Single-residue replacements in a minibinder against ribosomal RNA large subunit methyltransferase H

The target is ribosomal RNA large subunit methyltransferase H from Polynucleobacter asymbioticus.

Target sequence: MRLTIVSVGHKMPDWVATATHDYIKRMPADCSIEIKEIKPDLTPAKEAVKIAAAIPKGSRVIALDERGKDQTTQHLATQLAGWRQEGFDITFLIGGADGLDPSLKTNAQAMWRLSSLTLPHAMARVLLVEQLYRAWTILQGHPYHRE

Starting binder sequence: SIEVFSSKNFKLEYDPKTGRWKITSDLSEDQALRVARLFLYEFLGFKFLEGESEEKLDEMIKKFAEQVGESYEDLKERWEIHKNAFEKERKANQ

A model of the two together, with the target as the first chain:
């Protein structure tokens, strides 16, 4: 199972980039995370062309949007377990300042909300990666996160 | 008290006199804690760069864990990841 994060990027503080890579490094080979950064464009529609091209073939797409369904860490862990068992590859989409183009959200298999608030885009990436790591530790029975 | 992070529907505060944390939010508990942990690590990171002692930072983590009902050990592990990231940034700027 490969997890891909396609993110429209702005400049990140170095500590955000470093922490994100350290979380990714802790993930196992059969639940790997790769980040693909998309340069911001004038419109979400132009960004959508670049985002779509970056989605790995056969990957299931989850759009991250504030209007998406709330996902608890436990629900994310349950989803991760199912995807791993089925051998699905998953791609998460994080839009730029003006969000994701509607075409990407309409074509996605799901639309999720990891935070309903006003995070800088750089923080959205580290938040998602930390949440995927937490979900993985739940699957390994790690005492850190309890039900 | 110190305003660690604030937005329309979320606020994280720290009172250095009492050592207590305060989360004010319309979010679900899971979402509020998710955001609060992220800004906890950022706040600790800047305190670390300012020269705050490891012992004091550890005390702040312990108090947070106690107040929100989370494992101190797991928060500490995550803090070590963020601390190492802040330390690398400090060294790169020498």
């Amino acid at each position: 199972m490969r997890l891909t994060i396609v993110s429209v990027g702005h400049k990140m503080p170095d500590w955000v980039a470093t922490a994100t890579h350290d979380y990714i490094k802790r993930m196992p080979a059969d639940c790997s995370i790769e980040i693909k950064e998309i340069k911001p464009d004038l419109t979400p529609a132009k960004e959508a062309v670049k985002i779509a091209a970056a989605i790995p073939k056969g990957s299931r797409v989850i759009a991250l949007d504030e209007r998406g369904k709330d996902q608890t860490t436990q629900h994310l862990a349950t989803q991760l377990a199912g995807w791993r068992q089925e051998g699905f590859d998953i791609t998460f989409l994080i839009g730029g300042a003006d969000g994701l183009d509607p075409s990407l959200k309409t074509n996605a298999q799901a639309m999720w909300r990891l935070s309903s608030l006003t995070l800088p885009h750089a923080m959205a990436r580290v938040l998602l990666v930390e949440q995927l790591y937490r979900a993985w530790t739940i699957l390994q029975g790690h005492p850190y996160h309890r039900e | 008290s110190i305003e660690v992070f604030s937005s329309k529907n979320f606020k994280l505060e720290y009172d250095p006199k009492t050592g207590r944390w305060k989360i004010t939010s319309d979010l679900s508990e899971d979402q509020a804690l998710r955001v609060a942990r992220l800004f906890l690590y950022e706040f600790l990171g800047f305190k670390f760069l300012e020269g705050e002692s490891e012992e004091k930072l550890d005390e702040m983590i312990k108090k947070f864990a106690e107040q929100v009902g989370e494992s101190y050990e797991d928060l500490k592990e995550r803090w070590e990841i963020h601390k190492n990231a802040f330390e690398k940034e400090r060294k790169a700027n020498q």

All structures and binding outcomes described here are computational predictions, and none has been measured experimentally.

Candidate 1 makes the replacement R78H in the starting binder, which serves as the first template. Arg78, in the binder's third helix, rests against target Tyr23 and Tyr133 and forms a salt bridge with Glu130, but also lies near the positively charged Arg134. The modelled interface improves greatly, and this candidate becomes the template. His78 hydrogen-bonds to target Tyr23 and contacts Glu130, Tyr133 and Arg134, while binder Arg37 takes over the pairing with Glu130. A compact, mostly neutral ring probably suits the tyrosines and relieves repulsion from Arg134.

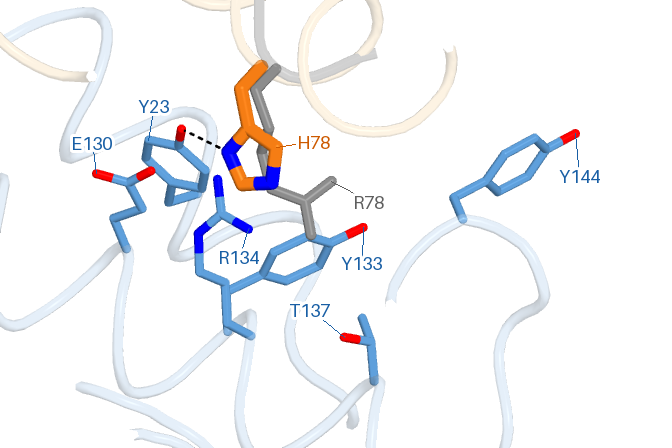
The R78H site with target Tyr23, Glu130, Tyr133 and Arg134, showing the old side chain in gray, the new one in orange and target residues in blue. Here and below, any dashes link polar atoms that lie close in one sampled model; some don't hold up in repeat predictions, and the text doesn't count them.

Candidate 2 carries Q31E in the binder's first helix, where Gln31 hydrogen-bonds to target Asp70. It is a better predicted binder, and the replacement is carried forward. Glu31 hydrogen-bonds to target Ser115 and Ser116, including the backbone of the latter, and binder Phe10 and Leu27 gain contact with Leu117. A carboxylate is a good acceptor for hydroxyl and backbone amide groups, which may outweigh its closeness to the negative Asp70.

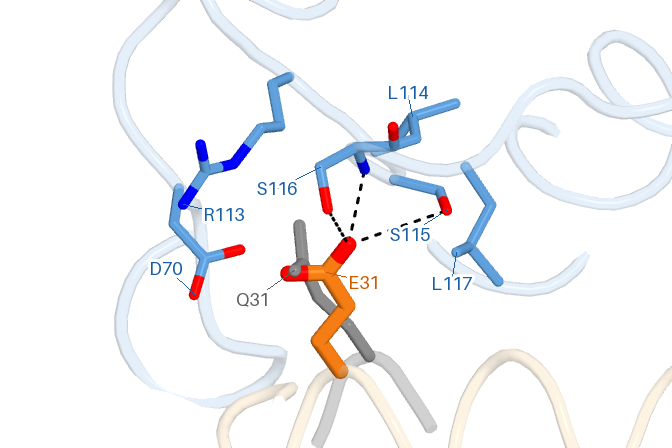
The Q31E site with target Asp70, Ser115, Ser116 and Leu117.

Candidate 3 introduces I81M in the third helix. The binder's Ile81 sits against target Ala19, Tyr23 and Arg26. The calculation strongly disfavors the change, so isoleucine stays. Met81 keeps Tyr23 and Arg26 but trades Ala19 for Tyr133, and binder Asp30 comes near the similarly charged target Asp70. The branched isoleucine probably fits this helical surface more snugly than the longer, more flexible methionine.

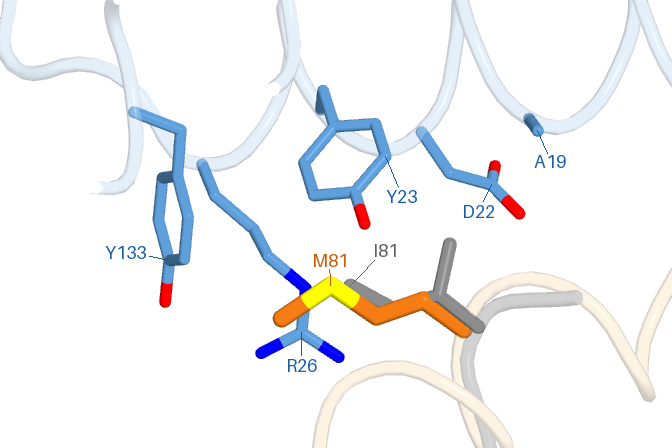
The I81M site with target Ala19, Tyr23, Arg26 and Tyr133.

In candidate 4, the replacement is E42D, at a first-helix position where the binder's glutamate lies against target Trp15. The modelled interface deteriorates, and the template is unchanged. Asp42 only grazes target Trp15 and Met123. Since the charge is the same, the likely cause is that the shorter side chain cannot cover these nonpolar residues.

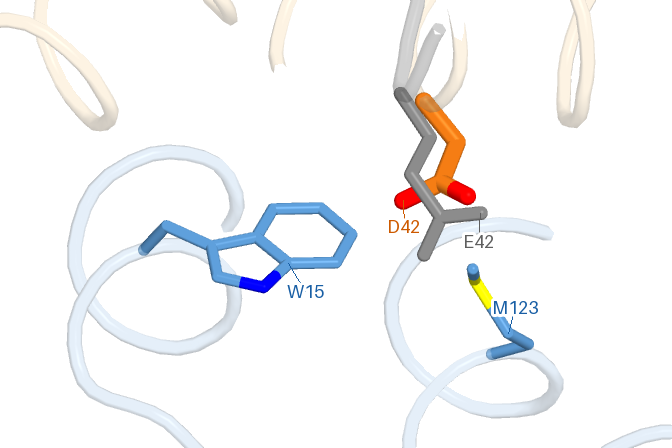
The E42D site with target Trp15 and Met123.

Candidate 5 carries F46R, also in the first helix, where the binder's Phe46 makes only glancing contact with target Trp15. Predicted binding is essentially unchanged, and the replacement is not kept. Arg46 has no persistent contact with the target, suggesting that this position lies outside the useful interface.

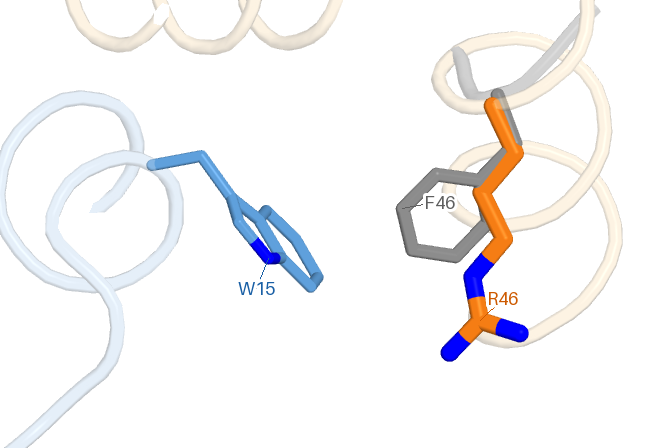
The F46R site with target Trp15.

Candidate 6 places S28E in the binder loop before the first helix, where Ser28 brushes target Asp70. The calculation shows no real preference, and serine remains. Glu28 does not settle against any target residue, so its added charge probably has little to act on.

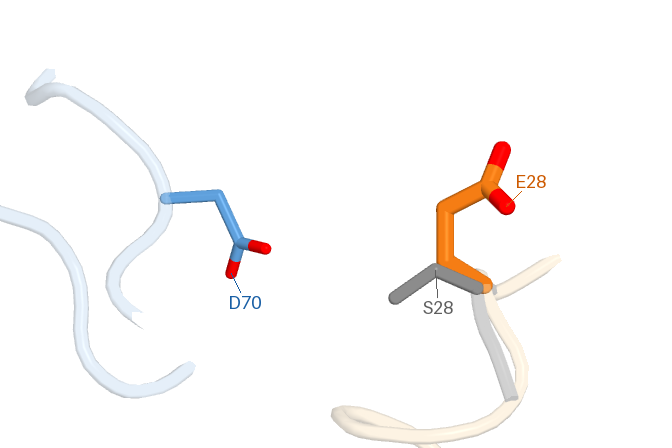
The S28E site with target Asp70.

Candidate 7 introduces E31D. In the template, binder Glu31 hydrogen-bonds to target Ser115 and Ser116 and lies close to Asp70. The replacement is expected to reduce affinity and is set aside. Asp31 retains the serine hydrogen bonds and is no longer close to Asp70, so its own contacts do not explain the result. Nearby, binder Arg34 loses a salt bridge with target Asp70 and gains a hydrogen bond to Gln131, a rearrangement whose cost is uncertain.

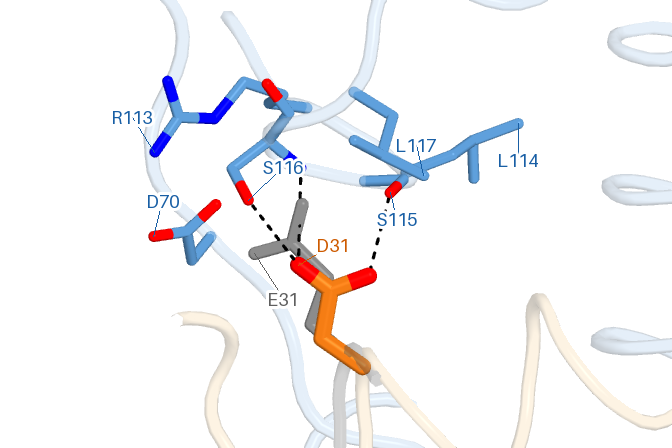
The E31D site with target Asp70, Ser115 and Ser116.

Candidate 8 makes the replacement Y41K in the first helix, where binder Tyr41 has marginal contact with target Glu130 and Arg134. The modelled interface is about as good as before, and tyrosine is retained. Lys41 forms a salt bridge with target Glu130. The cost of stripping water from the charged groups may cancel the benefit of pairing them.

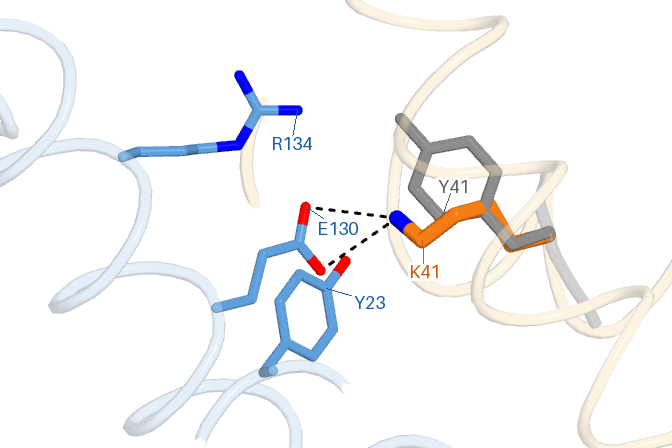
The Y41K site with target Glu130 and Arg134.

Candidate 9 carries E31R, reversing the charge of the binder glutamate that hydrogen-bonds to target Ser115 and Ser116. It is a poorer predicted binder, and Glu31 stays in the template. Arg31 loses those bonds and lies against target Arg113, while binder Phe10 and Leu27 lose contact with Leu117. A bulky positive side chain beside another arginine probably disturbs the fit along this target loop.

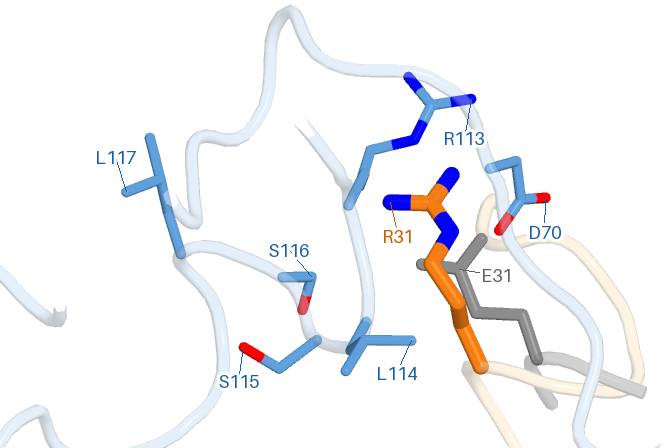
The E31R site with target Arg113, Ser115, Ser116 and Leu117.

Candidate 10 introduces L27F at a binder loop position that contacts target Leu117. Predicted affinity stays about level, and leucine is kept. Phe27 touches both Ser116 and Leu117 of the target, and binder Phe5 also reaches Leu117. However, binder Val35 loses contact with Leu117 and Glu31 loses its bond to Ser115, so the gains and losses appear to balance.

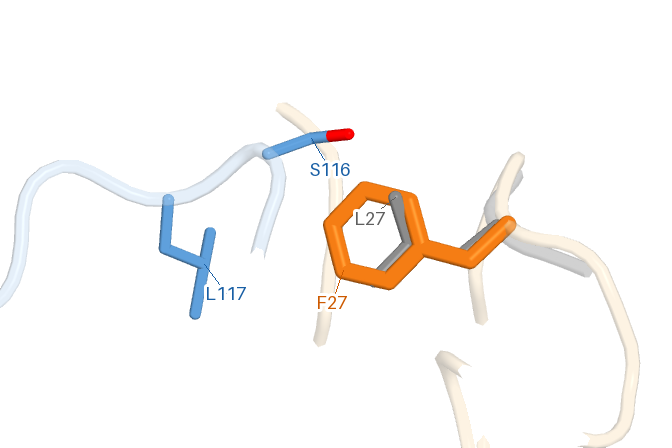
The L27F site with target Ser116 and Leu117.

In candidate 11, the replacement is H82Y in the third helix, where binder His82 only lightly meets target Trp15, Ala19 and Tyr23. The calculation strongly favors this candidate, which becomes the template. Tyr82 fits against all of those residues as well as Val126, and hydrogen-bonds to target Glu130. The larger ring probably fills a partly empty hydrophobic pocket while its hydroxyl reaches a polar partner. The gain comes despite the loss of a salt bridge between binder Glu77 and target Arg26.

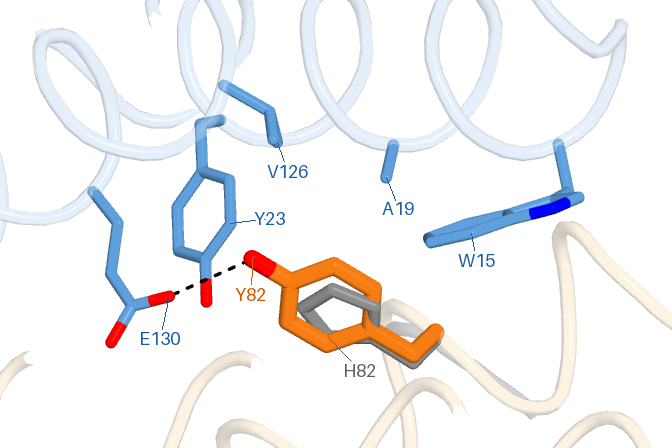
The H82Y site with target Trp15, Ala19, Tyr23, Val126 and Glu130.

Candidate 12 carries E31N. In the current template, binder Glu31 forms a salt bridge with target Arg113, contacts Ser115 and hydrogen-bonds to Ser116, still near Asp70. The modelled interface neither improves nor deteriorates appreciably, and glutamate remains. Asn31 instead hydrogen-bonds to target Asp70 and touches Leu114, apparently an adequate alternative. Binder Arg34 loses its salt bridge with Asp70 here too, so that loss alone is unlikely to explain the E31D result, although the templates differ.

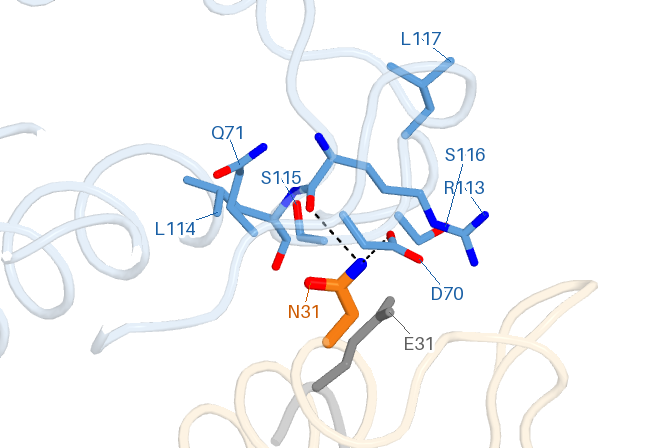
The E31N site with target Asp70, Arg113, Leu114, Ser115 and Ser116.

Candidate 13 applies L27F to the template containing Tyr82, in which binder Leu27 still contacts target Leu117. The calculation rates the two about equally, and the template stands. As before, Phe27 adds contact with target Ser116, and binder Phe5 gains Leu117 while Val35 loses it. The larger ring seems to redistribute the nonpolar contact without adding much.

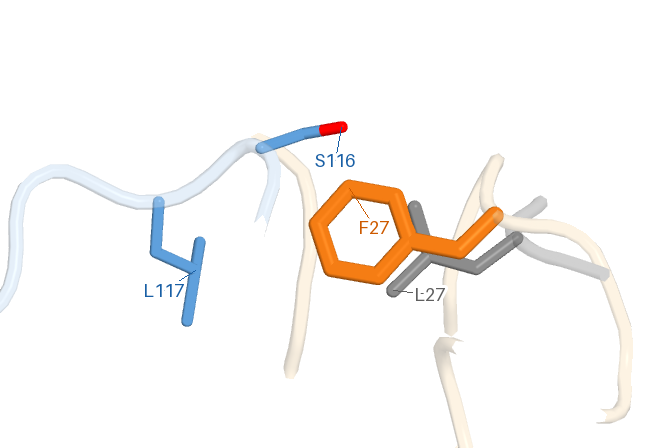
The L27F site in the Tyr82 template, with target Ser116 and Leu117.

Candidate 14 introduces E42R, where binder Glu42 now lies against both Trp15 and Met123 of the target. It is a comparable predicted binder and is not adopted. Arg42 makes the same contacts despite its opposite charge. Together with E42D, this suggests that side-chain length matters more than charge at this position.

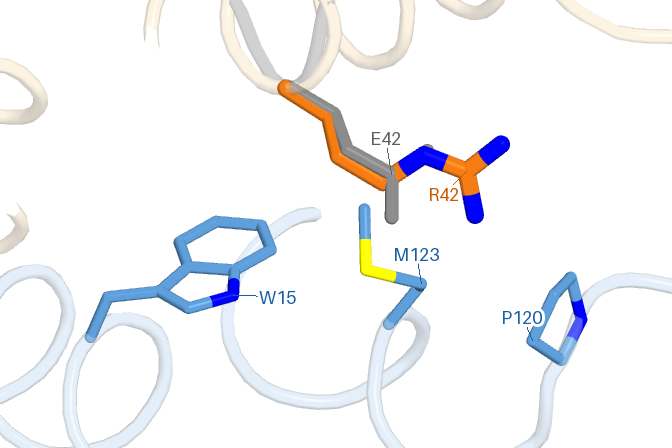
The E42R site with target Trp15 and Met123.

Candidate 15 makes the replacement F5A in the binder's first strand, where Phe5 skims target Leu117 and Thr118. Little change in affinity is expected, and phenylalanine is retained. Ala5 makes no lasting contact with the target, so the ring probably contributes little to the interface.

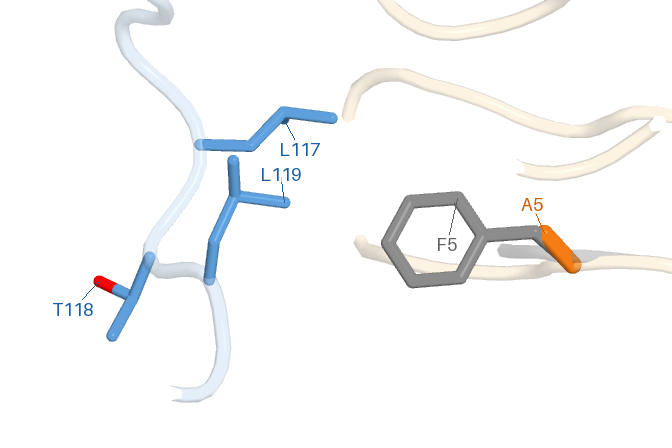
The F5A site with target Leu117 and Thr118.

The best design overall is candidate 11, which carries Q31E/R78H/H82Y. It is a far better predicted binder than the starting design, and its interface is modelled with confidence.

Final binder sequence: SIEVFSSKNFKLEYDPKTGRWKITSDLSEDEALRVARLFLYEFLGFKFLEGESEEKLDEMIKKFAEQVGESYEDLKEHWEIYKNAFEKERKANQ

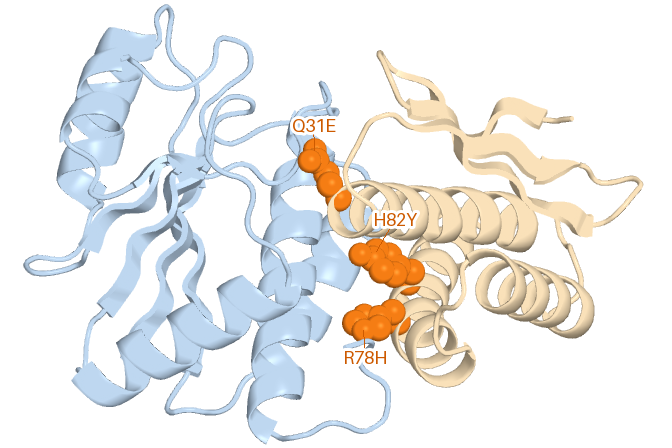
The final complex, with the target in pale blue, the binder in pale orange and the Q31E/R78H/H82Y side chains as orange spheres.

The predictions chiefly favor a close fit between the binder's third helix and the target surface around Trp15, Ala19, Tyr23 and Glu130. At binder position 78, they favor histidine, which can hydrogen-bond to target Tyr23, over arginine beside target Arg134. Position 81 does best with the branched isoleucine, and position 82 with a tyrosine that fills the pocket and reaches target Glu130. In the first helix, position 31 favors glutamate facing target Arg113, Ser115 and Ser116, with asparagine a comparable option. Position 42 appears to need a side chain long enough to cover target Trp15 and Met123, and either charge is tolerated. Binder Leu38 and Phe39 supply nonpolar contact around target Met123, and Arg34 bonds to target Asp70 and the nearby backbone, but these positions are untested.

The calculations disfavor methionine at binder position 81, aspartate at 31 or 42, and arginine at 31. The replacements tried at positions 5, 27, 28, 41 and 46 make little predicted difference, even where they add a salt bridge or a larger ring.